# Shaping a minibinder against a bacterial ester cyclase

The target is a bacterial ester cyclase, or possibly one domain of it: MAPPAGTQHHIHGPRPRGSASVGTTKEEEVQISENENQNKQMIMRLYEEVVNQGRLEILDEMAWPDHLEHNPFPQQSQGVGGLKQRVSMVRAAFNPRFTIEHLIAEGDKVAVMWSNAATHVGEWCGFPPTEKSITFHGVDIHLLRDGRLAEHWDVVDITDFLAKLGVLPAPPAAGGE

The starting design is a 63-residue minibinder: GMTAEEKIERLKELAARLARAIAAQDQNDFSEAMREFYSILQEYRASPDGDEDKLEEVFDIIR

The predicted pose of the binder on its target:
């Protein structure tokens, strides 16, 4: 970590220009931290206002038109229209209540560990509705560009989800040792 | 209809397909395989000929 301009830097002179091997200045670190905090706020708004409350129109200001989905649902298109489709599909299948359990930002990426208190009332990824009320978990990674949603990845704890729906037996006790 | 043995063989094939789709994050293939898997599983569980040890073999493929 290089000190900011105006702070002593006893190892080297001023921040080297064009060098990829040198750390960031203090002013750059503050700007990165402020950007990360703004990105976290955008993500909190996404889950509460869009996913939980169904205000899909907000996505037009929150996301880039060319938003890239890395893990699309069946029939999900790319772009912000596809993101709206995705949220609409989740809402139709689960009548969800997402809670952010952990929220971590680094650079332009935000990782979200979530839980979803759901009632499985619609088809999702080929799985017919079971009418069960379950809480299941996953992780989303969002890449933001200039403060707007640009790319998305996710992983769902699928075996736990299937066990809670009665498709699989309950998983064995954790650790097993 | 399929016999109980034929259902188990198909369920094992679909379980392997599900495991691969999960690893590849291929949601289209997951959805196609899950629809058939769930249908056959429900028929098997409803049948008096069902064998829980055979179903455990199927589930181990996914887990």
């Amino acid at each position: 970590m290089a000190p900011p301009a105006g702070t002593q830097h006893h190892i080297h002179g001023p921040r080297p220009r064009g060098s990829a091997s040198v750390g960031t200045t203090k002013e750059e670190e503050v700007q990165i931290s402020e950007n990360e905090n703004q990105n976290k706020q955008m993500i909190m708004r996404l889950y509460e206002e869009v996913v939980n409350q169904g205000r899909l129109e907000i996505l037009d200001e929150m996301a880039w038109p060319d938003h890239l989905e890395h893990n699309p649902f069946p029939q999900q298109s790319q772009g912000v229209g596809g993101l709206k489709q995705r949220v609409s599909m989740v809402r139709a299948a689960f009548n969800p209540r997402f809670t952010i359990e952990h929220l971590i930002a680094e650079g332009d990426k935000v990782a979200v560990m979530w839980s979803n208190a759901a009632t499985h009332v619609g088809e999702w990824c080929g799985f017919p509705p079971t009418e069960k009320s379950i809480t299941f978990h996953g992780v989303d990674i969002h890449l933001l560009r200039d403060g707007r949603l640009a790319e998305h990845w996710d992983v769902v704890d699928i075996t736990d989800f299937l066990a809670k729906l009665g498709v699989l037996p309950a998983p064995p006790a954790a650790g097993g040792e | 209809g399929m016999t109980a043995e034929e259902k188990i063989e198909r369920l094992k094939e679909l379980a392997a397909r599900l495991a691969r789709a999960i690893a590849a994050q291929d949601q289209n293939d997951f959805s196609e395989a899950m629809r058939e898997f769930y249908s056959i599983l429900q028929e098997y569980r409803a049948s008096p000929d069902g064998d829980e040890d055979k179903l455990e073999e199927v589930f181990d493929i996914i887990r």

The site consists mostly of target loops: Asn71 to Gln75, Glu123 to Thr130 and Gly166 to Pro169. A strand contributes Asp154, and a helix adds Ile158, Thr159 and Leu162. The binder meets this surface mainly with its second helix, helped by its first and third. Below, residues numbered up to 63 are the binder's, and higher numbers are the target's.

All structures and binding effects described here are computed predictions, not measurements. Each mutant is made from, and compared with, the best design so far, called the reference.

## 1. N28D

The binder's Asn28, early in the second helix, rests against target Pro74. Changing it to aspartate leaves predicted binding about the same, so the reference stays. Asp28 keeps the proline contact, probably because the two side chains are so alike in shape.

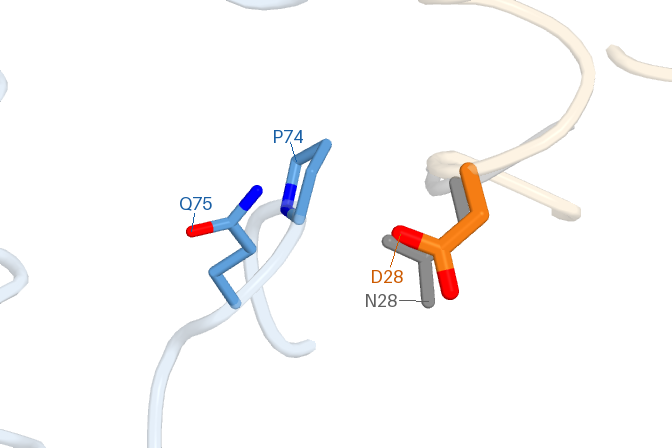
N28D beside target Pro74 and Gln75, with the old side chain gray, the new one orange and target residues blue. The close-ups each come from a single predicted structure, whose polar contacts are dashed; the text follows the consensus of the predictions, so the two can differ.

## 2. Q27R

Gln27 hydrogen-bonds to the backbone of target Asn71 and lies against Phe73. Arginine here is predicted to improve binding, and this mutant becomes the reference.

Arg27 keeps both contacts, reaches Pro74 and forms a salt bridge with Asp154. It also approaches the target's positively charged Arg86, but the new interactions seem to outweigh that repulsion.

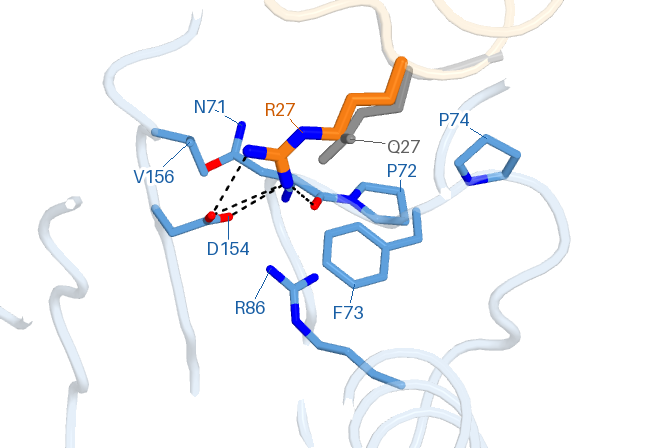
Q27R among target Asn71, Phe73, Pro74, Arg86 and Asp154.

## 3. R35Q

Arg35, midway along the second helix, forms a salt bridge with target Glu123 and touches Gly126. With glutamine, predicted binding is essentially unchanged, and the substitution is not kept. Gln35 retains only the glycine contact. The bridge apparently adds little, as is common when water competes for the charges.

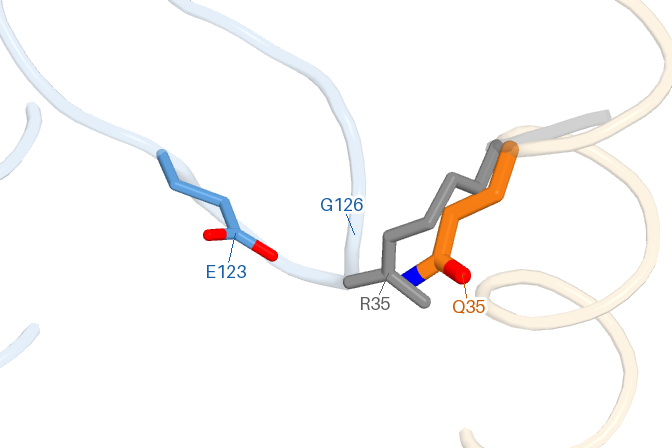
R35Q with target Glu123 and Gly126.

## 4. E56T

In the third helix, Glu56 only grazes target Pro169. Threonine brings neither a predicted gain nor a loss, and the reference stands. Thr56 has no consistent partner on the target, suggesting that this side chain is peripheral to the interface.

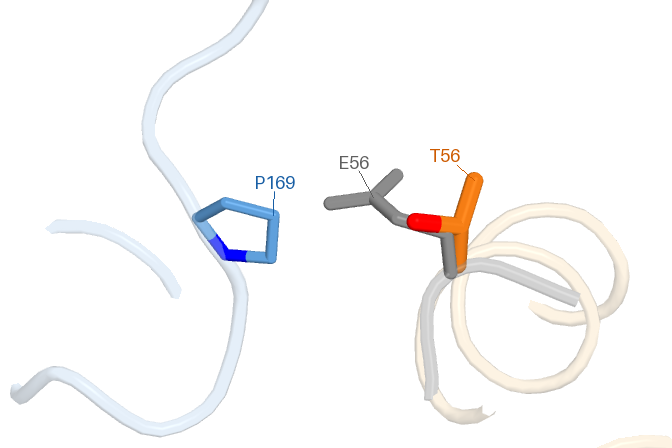
E56T near target Pro169.

## 5. R35M/F59L

This pair replaces Arg35, the partner of target Glu123, and Phe59, which leans from the third helix onto Leu168 and Pro169. The mutant is predicted to bind worse and is dropped.

Met35 loses the salt bridge and merely brushes Gly126, while Leu59 keeps both neighbors. Since R35Q gives up the bridge at no apparent cost, a poorer fit at position 59 is plausible, though neither substitution is tested alone.

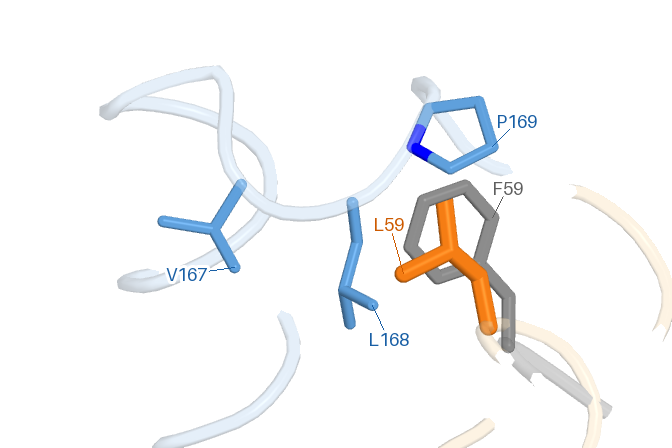
F59L against target Val167, Leu168 and Pro169.

## 6. F30W/E56P

Phe30 sits among target Cys125, Phe127 and Ile158, whereas Glu56 lies at the edge near Pro169. Substituting tryptophan and proline gives a large predicted loss, and neither is kept.

Trp30 holds on to Ile158 alone, and Pro56 makes no lasting contact. The larger ring may fit badly, proline may distort the third helix, or both.

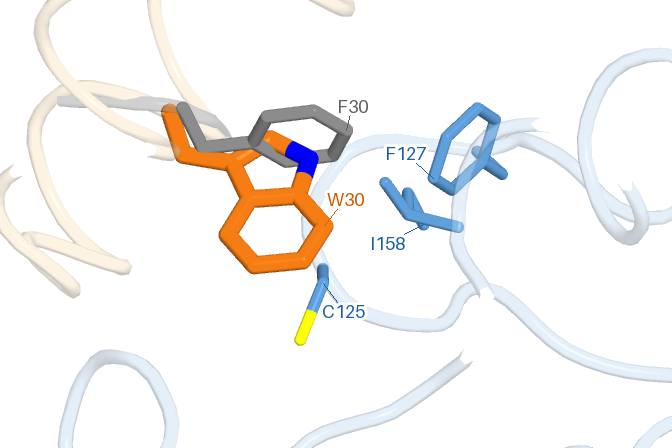
F30W with target Cys125, Phe127 and Ile158.

## 7. M34I

Met34 points from the second helix toward target Gly126, Phe127 and Leu162. The isoleucine mutant is predicted to bind better, so M34I joins Q27R in the reference.

Ile34 touches Gly126 and Phe127 but not Leu162. Nearby, Ser31 gains Pro74, and Tyr38 takes over a Phe127 contact from Phe30. A compact, less flexible hydrophobic side chain may help the helix settle against these loops.

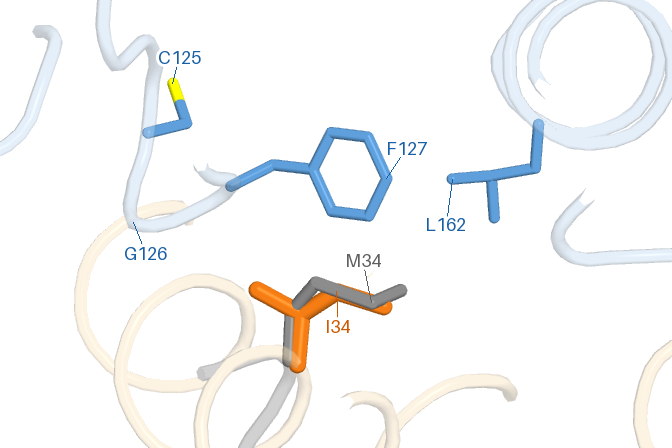
M34I beside target Gly126, Phe127 and Leu162.

## 8. R27V/F59G

Arg27 engages target Asp154 and the Asn71 loop, while Phe59 covers Leu168 and Pro169. Valine and glycine in their places are predicted to impair binding severely, and the reference is retained.

Val27 touches only Pro74, Gly59 scarcely reaches Leu168, and Gln25 loses its hydrogen bond to the Asp154 backbone. Stripping two separate patches probably explains the result, but their shares cannot be separated.

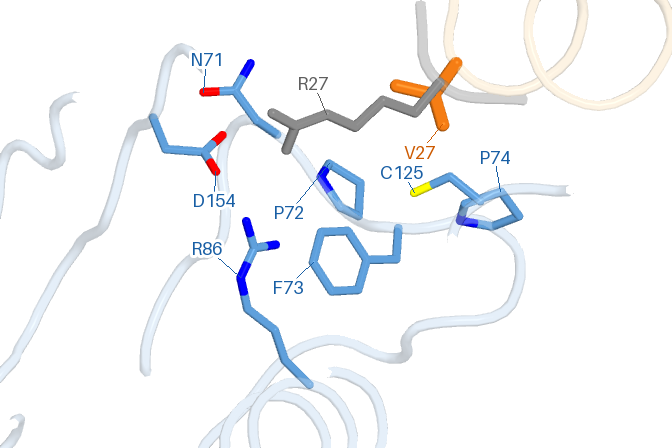
R27V with target Asn71, Phe73, Pro74 and Asp154.

## 9. I22R/F30I

Ile22, in the first helix, shares target Ile158 with Phe30, which also touches Cys125. The double substitution produces a large predicted loss and is discarded.

The binder can no longer be placed reliably, so its new contacts are unknown. One possibility is that adding a charge while removing a ring spoils the hydrophobic patch around Ile158.

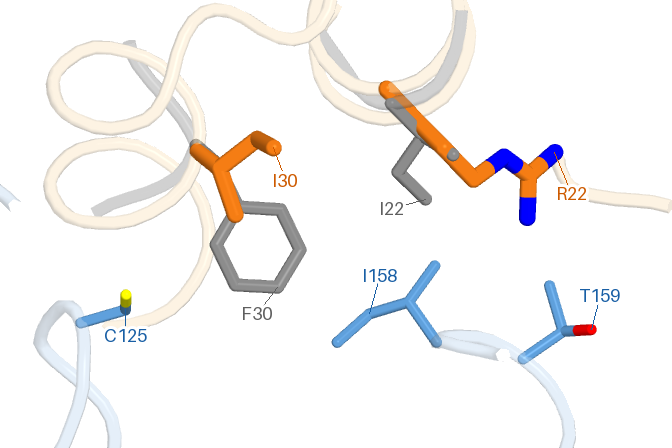
I22R/F30I overlaid on the reference pose, with target Cys125, Ile158 and Thr159.

## 10. R45V

Late in the second helix, Arg45 hydrogen-bonds to the backbone of target Gly166 and Val167. The valine mutant is predicted to bind much worse, so arginine stays.

Val45 is short, has no side-chain hydrogen bond donor and finds no stable contact. Farther away, Gln25 and Arg27 lose their bonds to the target backbone, suggesting that Arg45 helps position the whole binder.

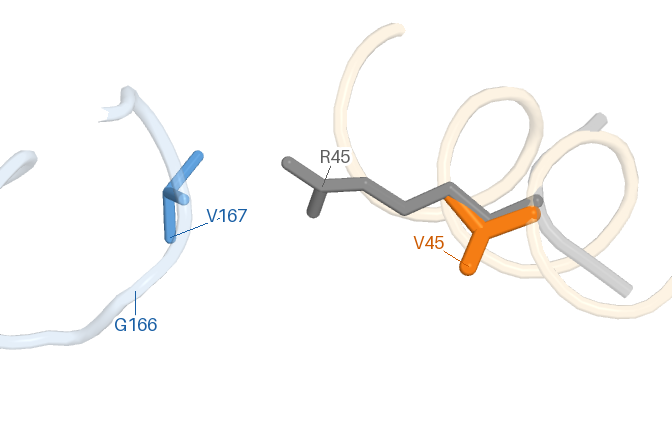
R45V next to target Gly166 and Val167.

## 11. S31H/Y38L

Ser31 touches target Pro74 and Cys125 and hydrogen-bonds to the Gly126 backbone. Two turns along, Tyr38 meets Phe127, Pro128 and Val167. Replacing both is predicted to impair binding greatly, and the pair is set aside.

His31 keeps only Pro74, and Leu38 loses Pro128. Histidine may be too bulky for its space, and leucine may cover too little surface; either could be responsible.

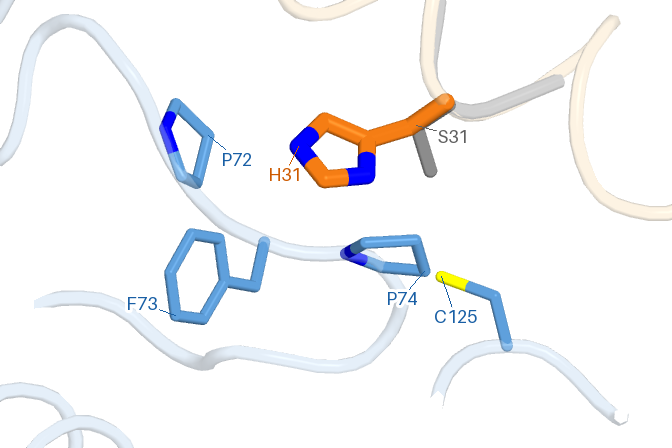
S31H near target Pro74 and Cys125, with the old binder overlaid on the new pose.

## 12. S31A/R63L

Ser31, between target Pro74, Cys125 and Gly126, now becomes alanine. The terminal Arg63, in faint contact with Pro169 and Ala170, becomes leucine. The result is a predicted gain, and both substitutions enter the reference.

Ala31 touches only Cys125, while Leu63 settles against Thr159 and Pro169. Ile34 also reaches Leu162, although Arg45 loses its bond to Val167. Added nonpolar contact may more than repay the lost hydrogen bonds, but neither substitution can be credited alone.

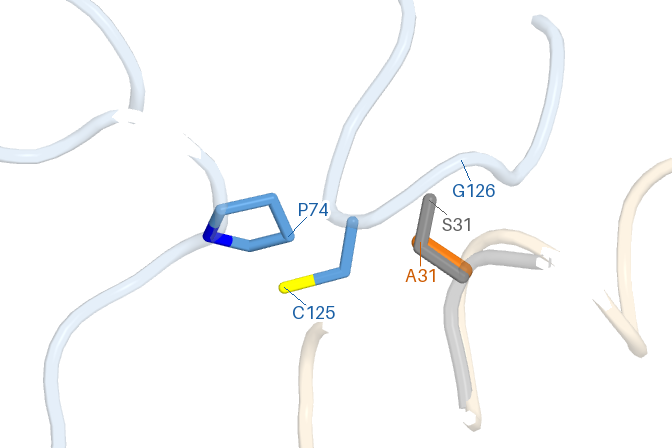
S31A with target Pro74, Cys125 and Gly126.

## 13. I34A

Ile34 now contacts target Gly126, Phe127 and Leu162. Trimming it to alanine is predicted to impair binding, so isoleucine remains. Ala34 still meets the first two but misses Leu162, and Gln25 loses its bond to Asp154. A methyl group probably leaves this hydrophobic space underfilled.

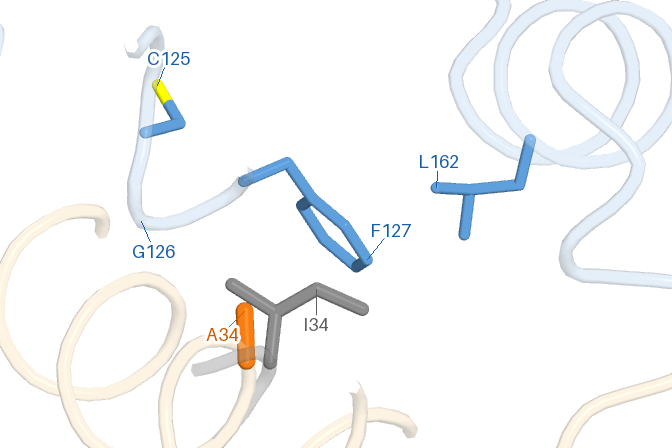
I34A among target Gly126, Phe127 and Leu162.

## 14. R35K/F37S

Arg35 pairs with target Glu123, and Phe37, on the same helix, lies against Val167. With lysine and serine, the design is predicted to bind far worse and is not carried forward.

Lys35 forms no salt bridge and only skims Gly126, while Ser37 has no persistent target contact. Given the neutral R35Q result, losing the ring is the likelier cause, though this pair cannot establish that.

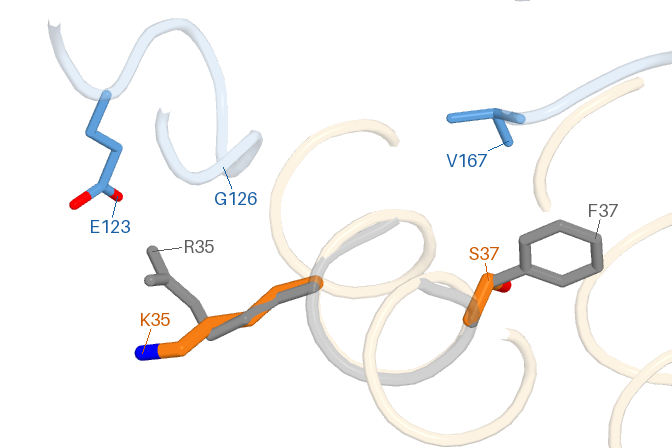
R35K/F37S with target Glu123, Gly126 and Val167.

## 15. Q25I/N28H

Gln25, in the loop before the second helix, hydrogen-bonds to the backbone of target Asp154, and Asn28 touches Pro74. Changing both brings a large predicted loss, leaving the reference in place.

The modelled binding position is too uncertain to read contacts from. Isoleucine's side chain cannot make glutamine's hydrogen bond, and histidine might crowd Pro74, but both explanations are tentative.

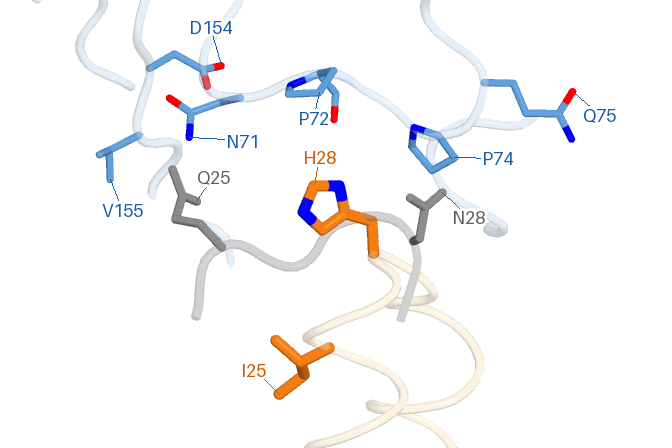
Q25I/N28H with target Asn71, Pro74, Gln75 and Asp154.

## 16. L41K

Leu41, in the second helix, rests on target Val167. Lysine is predicted to impair binding and is not adopted. Lys41 still touches Val167 and bonds to the Gly166 backbone, but Arg45 loses its own bond there. The mutant seems merely to swap donors while putting a charge beside a hydrophobic surface.

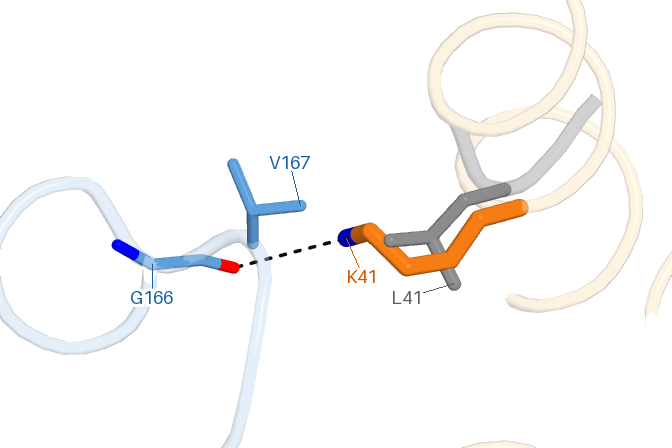
L41K beside target Gly166 and Val167.

## 17. F59I

Phe59, lying over target Leu168 and Pro169, is now changed by itself. The isoleucine mutant is predicted to bind worse, so the ring stays.

Ile59 keeps both partners, but Leu63 loses Pro169 and Ile34 loses Leu162, while Arg27 and Phe30 gain contacts. These shifts give no clear explanation. A broad aromatic face may simply fit better, which would agree with the leucine and glycine mutants.

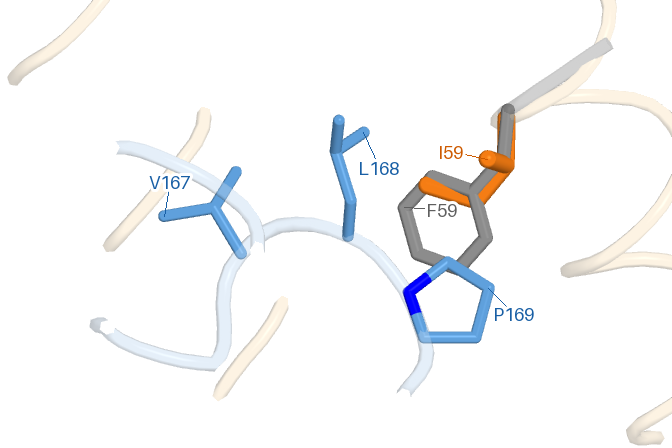
F59I against target Val167, Leu168 and Pro169.

## 18. A31M

Ala31 sits against target Cys125. Methionine causes a large predicted loss and is rejected.

Met31 reaches Pro74 and Trp124 as well as Cys125, but Gln25 loses Asp154, Arg27 loses Pro74 and Ile34 loses Gly126. As may also happen with histidine, the longer side chain appears to wedge its neighbors away from the target.

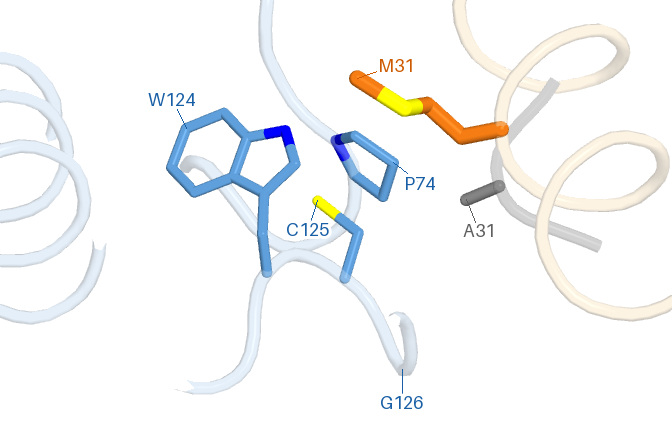
A31M among target Pro74, Trp124, Cys125 and Gly126.

## 19. F37V

Phe37 presents its ring to target Val167. Valine is predicted to impair binding sharply, and the reference is unchanged.

Val37 makes only glancing contact with Leu168, and Ile34, Tyr38 and Arg45 each lose an interaction. Hydrophobicity alone seems insufficient: together with the serine mutant, this suggests that the ring's bulk supports the surrounding interface.

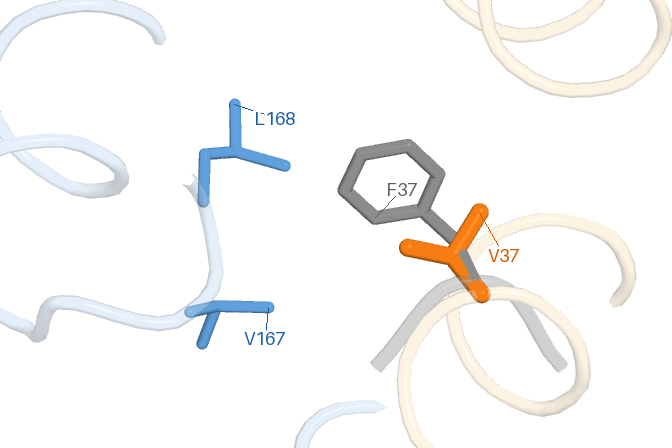
F37V near target Val167 and Leu168.

## What this target wants from a binder

The best design carries Q27R/S31A/M34I/R63L: GMTAEEKIERLKELAARLARAIAAQDRNDFAEAIREFYSILQEYRASPDGDEDKLEEVFDIIL

It is predicted to bind far better than the starting design, and its interface is modelled with confidence.

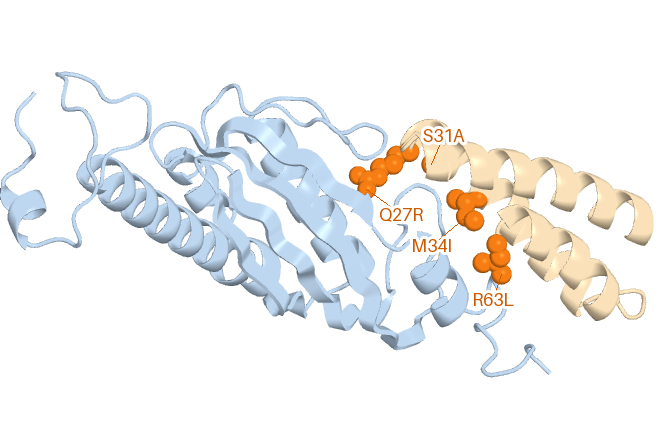
The final complex, with the target pale blue, the binder pale orange and side chains that differ from the start as orange spheres.

The predictions favor a hydrophobic binder face with closely matched side-chain sizes. Ile22 and Phe30 cover target Ile158, a small residue at 31 fits against Cys125, and isoleucine suits position 34 better than methionine or alanine. Phe37, Tyr38 and Leu41 gather around target Val167, while Phe59, Ile62 and Leu63 continue along Leu168 and Pro169. Single substitutions support the rings at 37 and 59; the evidence for 22, 30, 38 and 63 comes from pairs, and 62 is untested.

At either end of the second helix, the predictions favor arginine: Arg27 for target Asp154 and the Asn71 backbone, and Arg45 for the Gly166 backbone. Gln25 may provide another polar anchor. Positions 28, 35 and 56 tolerate aspartate, glutamine and threonine, respectively.

The changes predicted to be worth avoiding are bulk at 31, a positive charge at 41, a short nonpolar side chain at 45, alanine at 34 and loss of the ring at 37 or 59. Extra contacts at one position seem to help only when the rest of the binder can stay seated.